# Nanobody mutations at the surface of a phage head-tail connector protein

The nanobody covers a mostly helical surface of its target, a phage head-tail connector protein. One part is the N-terminus and the helix that follows it. The other is a stretch near the middle of the chain, where hydrophobic and charged side chains lie side by side. All structures and effects described here come from computation, not from experiment.

Target sequence: MDMIELFKASVPEENSEELIMQYLDTAQSIILAHRFPFGTDRTEVEPQYKGLQLRIAIDLYNKRGAEGEKAHSENGVSRTYESSWVSQQLLDEIVPKAEVL

Starting nanobody (VHH): QVQLQESGGGLVQAGGSLRLSCAASRSLDGLIAMNWYRQPPGMQRELVATIDFQGDTDYADSVKGRFTISRDRARNTVYLQMNSLKPEDTGVYYCNADIAVIGRGLPVDYWGQGTQVTVSS

Co-folded model of the target and the binder:
């Protein structure tokens, strides 16, 4: 089983694996940025954050649509980094760490 | 819906070993990760070890090289092998399973009741 299959277990009506991967990748980028504020060359979250990655991806999926776009349109802010849409409770689970590569 | 039962705790002298087991009441379809947490006396619960659905592992710095997490999928059981135990490892050890929920919803954490580990000097 992979992350796409795990997402589909929670959101069985979504059939686009490409869309699912986009939300999973966005969630991963958010976690890595908060986990390693001084940078990292990791491309995947640590095993302990795989559950959080899924929770964030589902949170973003459920909020898809006008809320973020309205804020973006009014402020001219890029939508490439959507961490402001993630529930603060989820972000609070991330413990910052200095990476030793 | 899922029950987790820890076993294998006890009293051991410093330098000794223990193996904890966590048995799940059923097959864990949708499993994201199995975790071991511990709560030292008078302190907050802390993550000790993780094994994810791919078999990748991670450990708290304080236990790296001494503890090993592993999973027996056929028995629906996760283990924590604890070697070179120190008095600082004393605490209640909890098993945790993080599982994607079929249908609509966020993943759900299931917790065992805990097993006491006491390391005497």
């Amino acid at each position: 089983m992979d992350m796409i299959e795990l997402f589909k277990a929670s959101v069985p009506e979504e059939n686009s694996e490409e869309l699912i991967m986009q939300y999973l990748d966005t969630a991963q980028s958010i976690i890595l940025a908060h986990r390693f504020p001084f940078g990292t060359d990791r491309t995947e979250v640590e095993p302990q954050y795989k559950g959080l990655q899924l929770r964030i991806a589902i949170d973003l999926y459920n909020k898809r649509g006008a809320e973020g776009e309205k804020a973006h349109s009014e402020n001219g802010v890029s939508r490439t980094y959507e961490s402001s849409w993630v529930s603060q409770q989820l972000l609070d689970e991330i413990v910052p760490k200095a990476e030793v590569l | 819906q899922v029950q987790l039962q820890e076993s294998g705790g006890g009293l051991v002298q410093a330098g000794g070993s223990l193996r904890l087991s966590c048995a799940a009441s059923r097959s864990l379809d949708g499993l994201i990760a199995m975790n071991w947490y511990r709560q030292p006396p008078g302190m907050q619960r802390e993550l000790v070890a993780t094994i994810d659905f791919q078999g990748d592992t991670d450990y708290a710095d304080s236990v790296k090289g001494r503890f090993t997490i592993s999973r027996d999928r056929a028995r629906n059981t996760v283990y924590l092998q604890m070697n070179s135990l120190k008095p600082e490892d004393t605490g209640v050890y909890y098993c945790n399973a993080d599982i994607a929920v079929i249908g609509r919803g966020l993943p759900v954490d299931y917790w065992g009741q805990g097993t006491q580990v006491t390391v005497s000097s």

Residues are numbered sequentially along each chain, not by an antibody scheme, and belong to the nanobody unless marked as the target's. Each trial mutates the working design, meaning the best design so far.

## 1. I32M

The I32M variant, changed in CDR1, is predicted to bind far less strongly than the working design. I32 rests against target L6, K50, G51 and L54, bridging both parts of the site. The variant cannot be placed reliably, so its contacts are unknown. A long, flexible methionine may fill this spot less well than branched isoleucine. I32 stays.

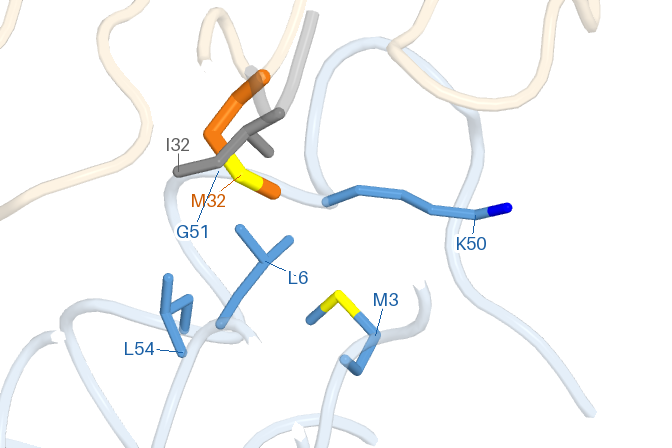
I32M beside target L6, K50, G51 and L54, with the old side chain in gray, the new one in orange and target residues in blue. Here and below, any dashes link polar atoms that lie close in one sampled model; some don't hold up in repeat predictions, and the text doesn't count them.

## 2. I32M, D52G and D109L

Judged against the working design, I32M with D52G and D109L confers greatly diminished predicted binding. D52 in CDR2 forms a salt bridge with target K50, and D109 in CDR3 forms one with target R55. Neither glycine nor leucine can supply that charge, and no dependable binding mode emerges. Since I32M is damaging alone, the cost of removing the acids cannot be separated out. The set is discarded.

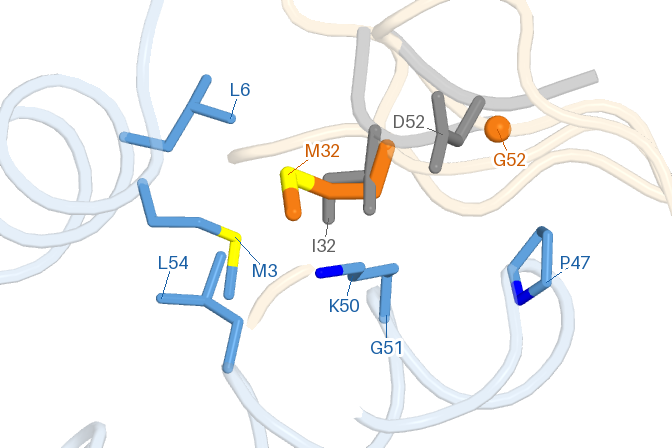
I32M and D52G near target L6, P47, K50 and L54.

## 3. D58R, G103N and G105A

Binding is evaluated for D58R, G103N and G105A, which together are predicted to hurt it badly. D58 in CDR2 lies on target P47, close to the negative charge of target E46. In CDR3, G103 grazes target A9, and G105 grazes target S10 and I58. Arginine could in principle pair with the nearby acid, but the variant has no well-defined position on the target, and contacts cannot identify the cause. None of the mutations is kept.

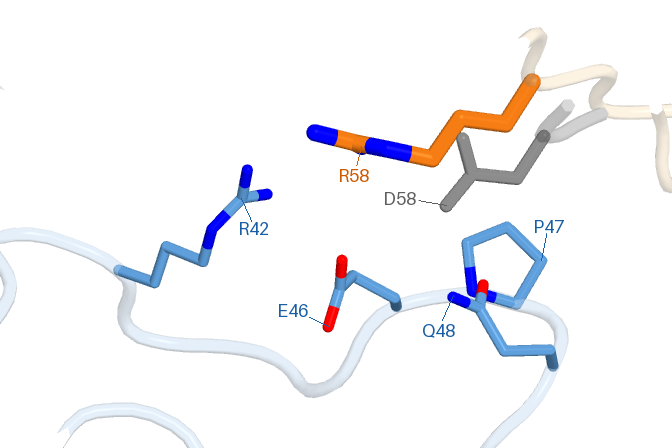
D58R with target R42, E46, P47 and Q48.

## 4. T50S

For T50S versus the working design, the computed result is worse. Threonine and serine at this CDR2 position both contact target P47 and Q48. Elsewhere, D58 comes to rest against target E46, and framework K64 moves away from target K97. Losing the threonine methyl probably loosens the packing, and the meeting of two acids may add a penalty. T50 is retained.

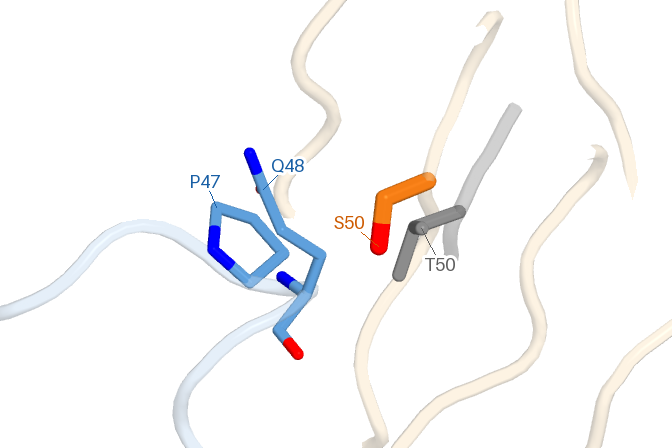
T50S next to target P47 and Q48.

## 5. D56N

In silico, D56N should sharply lower affinity for the target. D56 in CDR2 only brushes target P47, while asparagine brushes both target P47 and K50. K64 also leaves the vicinity of target K97. These small shifts do not explain so large a loss, although the aspartate may offer longer-range attraction to target K50. D56 stays.

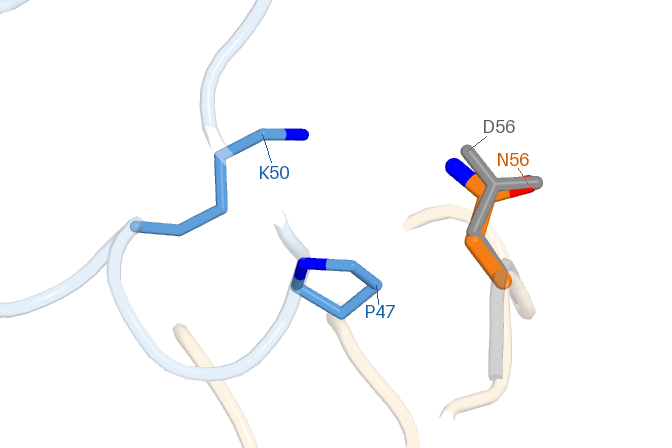
D56N near target P47 and K50.

## 6. P107K

When the P107K variant is assessed, it is expected to bind much less strongly than the working design. P107 in CDR3 sits against target L54 and R55, and the lysine variant yields no trustworthy complex. Proline may hold the loop in shape, whereas lysine would free the backbone and bring a positive charge toward target R55. The mutation is dropped.

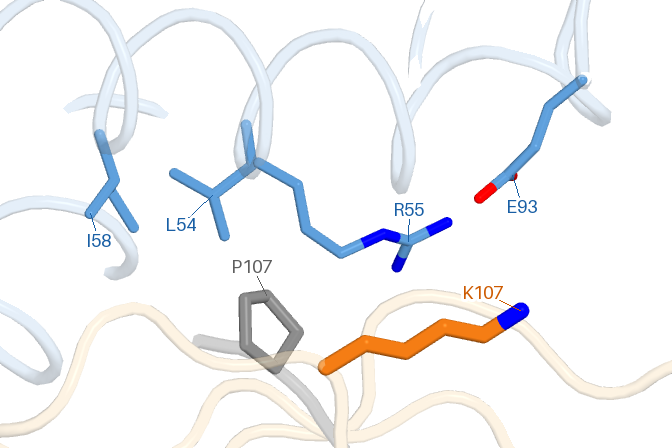
P107K with target L54, R55, I58 and E93.

## 7. L31R, G103N and D109R

Relative to the working design, L31R, G103N and D109R confer much poorer modelled binding. L31 in CDR1 makes only glancing contact with target L6, as G103 does with target A9. Reversing the charge of D109 would replace its salt bridge to target R55 with repulsion. That is one plausible cause, but the variant's placement is uncertain and the mutations come together. The working design is unchanged.

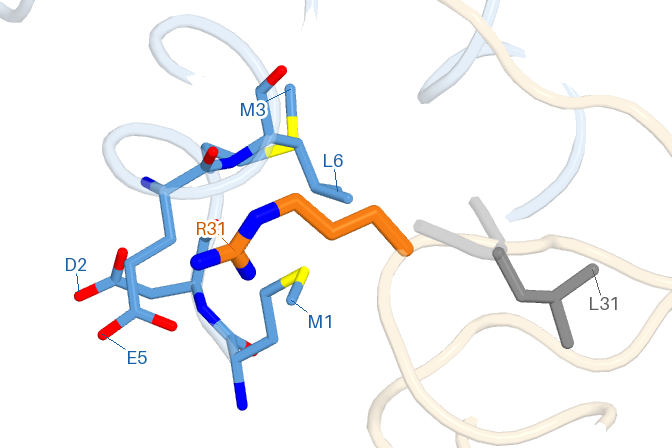
L31R laid onto the earlier design's pose, near target M1, D2, M3, E5 and L6.

## 8. L31N

Evaluated alone, L31N is predicted to hurt binding severely. The light contact of L31 with target L6 hardly accounts for this, and there is no reliable variant structure to inspect. The leucine may support the conformation of CDR1 in a way that a polar side chain cannot, which would also fit the result with arginine in trial 7. L31 stays.

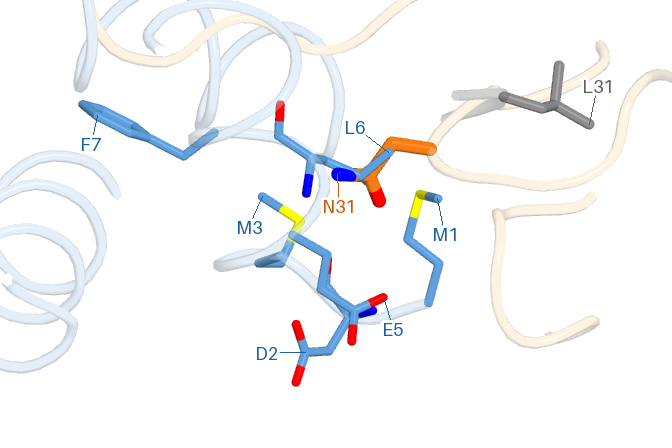
L31N laid onto the earlier design's pose, near target M3, E5, L6 and F7.

## 9. T50F, R104P and D109E

With T50F, R104P and D109E, the prediction is far worse than for the working design. Phenylalanine may be too large for the place T50 occupies against target P47 and Q48. R104 has no consistent target partner, but proline would constrain CDR3. Glutamate keeps the charge of D109 while changing its reach toward target R55. With no settled arrangement of the complex, these possibilities remain unresolved, and the set is rejected.

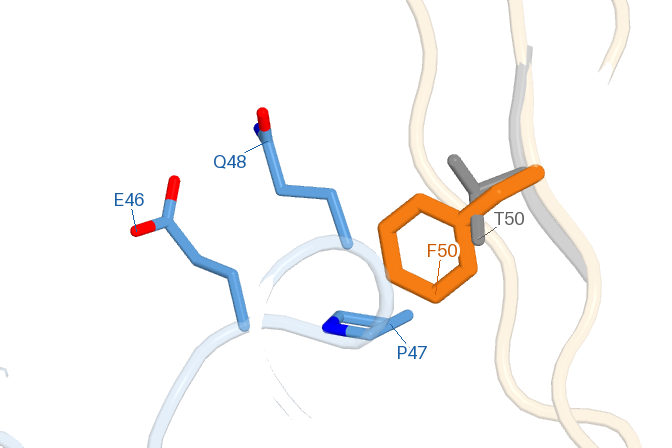
T50F laid onto the earlier design's pose, beside target E46, P47 and Q48.

## 10. D58F

In silico, D58F should raise affinity for the target. The aspartate contacts target P47 but holds a negative charge near target E46. Phenylalanine removes that pairing and lies across target P47 and Q48. Aromatic rings stack well on proline, so better packing and relief of repulsion probably both contribute. Elsewhere, I32 loses its contact with target L6, and K64 moves away from target K97. D58F enters the working design.

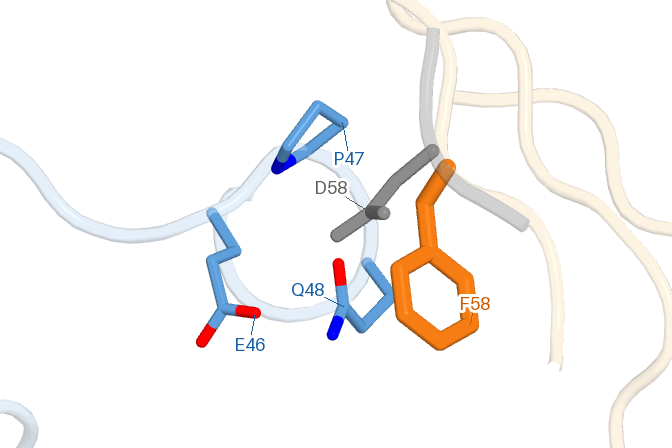
D58F with target E46, P47 and Q48.

## 11. G105Q

The G105Q variant is predicted to bind more strongly than the working design. G105 at this stage shares a backbone hydrogen bond with target S10, and Q105 also bonds to that residue through the backbone. Nearby, V101 gains a backbone hydrogen bond to target S10, I102 meets target P12, and G103 loses its backbone bond with target A9. I32 also regains target L6. The benefit seems to come from a resettling of CDR3 more than from the glutamine's own contacts. G105Q is carried forward.

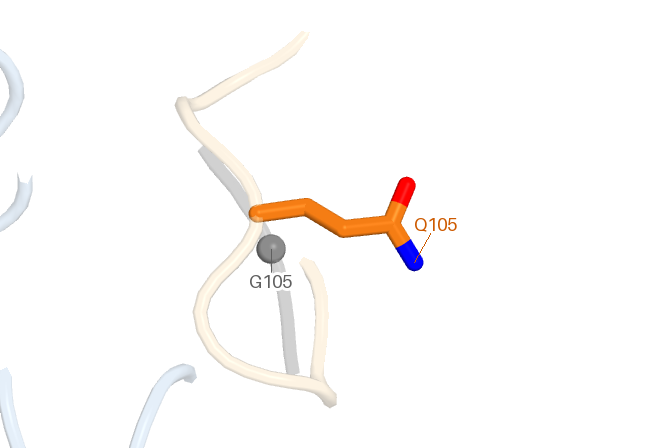
G105Q, with no target residue close enough to be drawn.

## 12. Q105W

Judged against the working design, Q105W confers diminished predicted binding. Tryptophan gives up the hydrogen bond to target S10 and only skims target S10, E13 and I58. V101 and G103 also lose their backbone bonds to target S10. I102 shifts from target P12 to target A9, and A100 gains contact with target L6. The bulky ring appears to disturb the loop's hydrogen bonds without burying enough surface to compensate. Q105 stays.

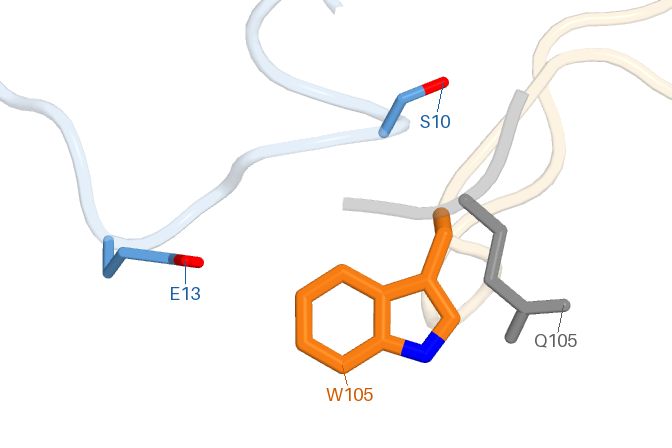
Q105W near target S10 and E13.

## 13. G30Y, A100V and L106M

Binding is evaluated for G30Y, A100V and L106M, which together are predicted to help it. In CDR1, G30 scarcely reaches target L6, whereas tyrosine covers target M1, L6 and A9. In CDR3, A100 lightly touches target L6 and L54, whereas valine fits against target L6, A9 and S10. M106 keeps the leucine's contacts with target R55 and I58 and adds target D59.

I102 trades target P12 for target A9, I32 loses target L6, and V101 loses its hydrogen bond to target S10. Fuller coverage of the target's N-terminal helix may outweigh these losses, though no single mutation can be credited. All three join the working design.

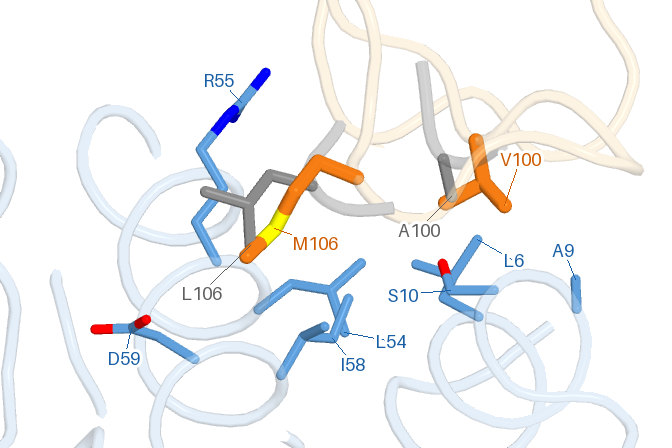
L106M and A100V with target L6, A9, S10, R55, I58 and D59.

## 14. Y30G, F58D and V100F

For Y30G, F58D and V100F versus the working design, the computed result is far worse. Y30G removes the ring lying on target M1, L6 and A9, and F58D undoes the favorable change of trial 10. V100F puts a much larger group where valine meets target L6, A9 and S10. The variant finds no convincing position, so lost packing and crowding are only likely explanations. The set is discarded.

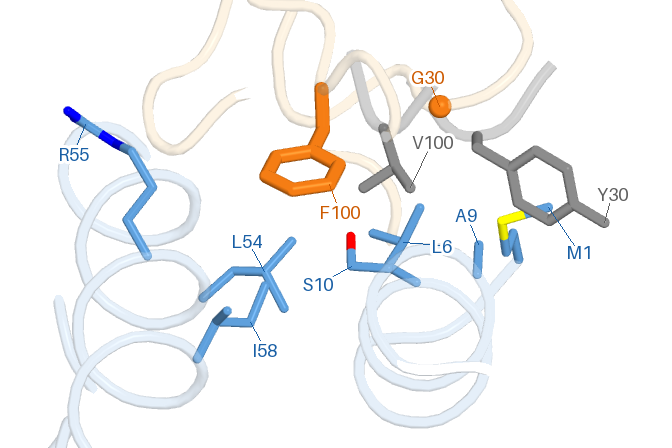
V100F and Y30G near target M1, L6, A9, S10 and L54.

## 15. T50I, F53H and V100Y

In silico, T50I with F53H and V100Y should greatly lower affinity. F53 in CDR2 spans target M1, D2, M3 and L6, a largely nonpolar patch that may suit histidine less well. T50I removes a hydroxyl beside target P47 and Q48, and tyrosine may overfill the space V100 occupies on the target's N-terminal helix. The modelled complex is too uncertain to show new contacts. None of these mutations is kept.

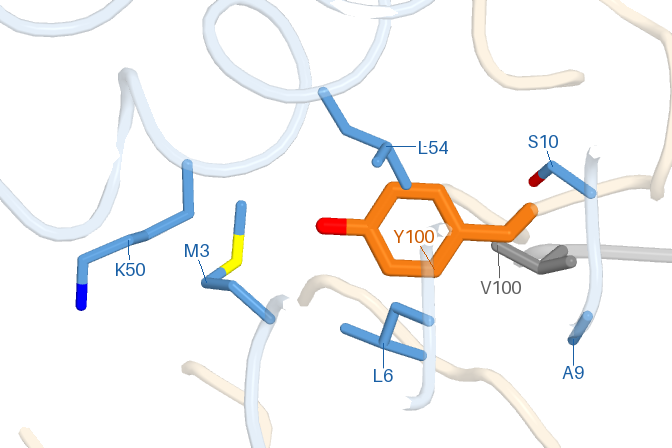
V100Y laid onto the earlier design's pose, among target L6, A9, S10 and L54.

## 16. V100L

Assessed alone, the V100L variant is expected to bind less strongly than the working design. Valine contacts target L6, A9 and S10, while leucine contacts target L6 and L54. I102 also loses target A9, although Q105 recovers a backbone hydrogen bond to target S10. The longer side chain seems to fit the helix less closely, consistent with the aromatic replacements in trials 14 and 15. V100 stays.

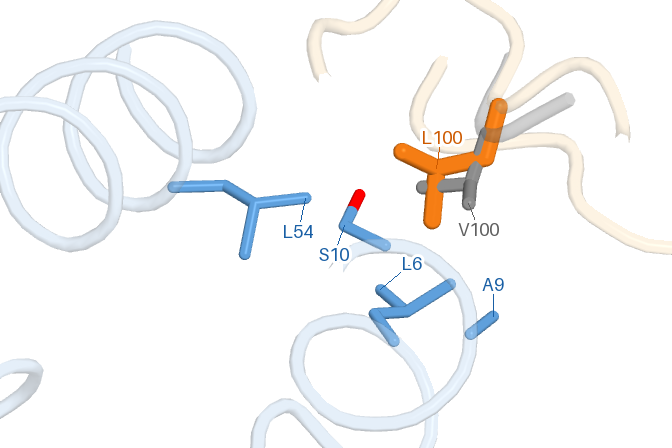
V100L with target L6, A9, S10 and L54.

## 17. I32L, D52T and F58Y

Compared with the working design, I32L, D52T and F58Y confer much weaker predicted binding. L32 keeps target L54 and gains target L6, but loses target K50 and G51. T52 still touches target P47 but cannot form the salt bridge with target K50, and Q54 loses its hydrogen bond to that same lysine. Y58 preserves the contacts with target P47 and Q48. Elsewhere, D56 replaces T50 against target P47, and I102 loses target A9. Disengagement from target K50 is the likeliest explanation, though the mutations are not tested separately. The working design is unchanged.

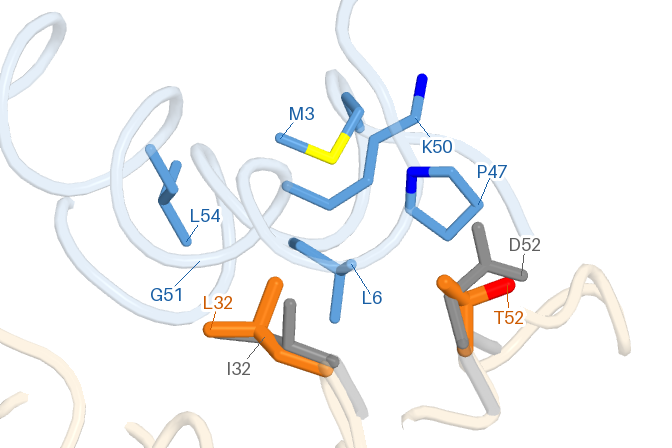
I32L and D52T near target L6, P47, K50, G51 and L54.

## The final design

The best design is the one from trial 13, carrying G30Y, D58F, A100V, G105Q and L106M. It is predicted to bind far better than the starting nanobody, and its interface is modelled with confidence.

Final sequence: QVQLQESGGGLVQAGGSLRLSCAASRSLDYLIAMNWYRQPPGMQRELVATIDFQGDTFYADSVKGRFTISRDRARNTVYLQMNSLKPEDTGVYYCNADIVVIGRQMPVDYWGQGTQVTVSS

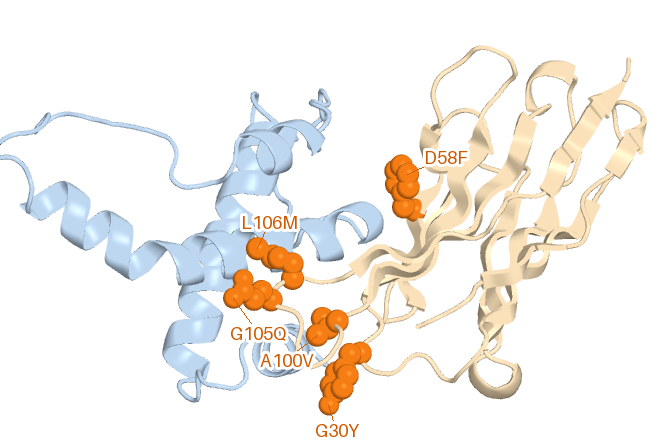
The whole final complex, with the target in pale blue, the nanobody in pale orange and the side chains that differ from the start as orange spheres.

## What this target wants from a binder

The predictions favor nonpolar cover over the target's N-terminal region, with aromatic Y30 and F53 around target M1 and L6, compact V100 against target L6, A9 and S10, and I102 on target A9. On the central stretch, they favor an aromatic ring at position 58 and threonine at 50 over target P47 and Q48, isoleucine at 32 against target G51 and L54, and M106 and P107 alongside target R55. Glutamine is preferred to glycine or tryptophan at 105.

The favored designs also give the target's basic residues complementary partners. D52 and Q54 engage target K50, while D98 and D109 form salt bridges with target R55.

The predictions argue against an acid near target E46, side chains larger than valine at 100, methionine at 32, serine at 50 and lysine at 107. Every variant that alters D52 or D109 fares poorly, though always alongside other mutations. L31 and D56 are also best preserved: both make little contact with the target, yet a single mutation at either brings a large predicted loss.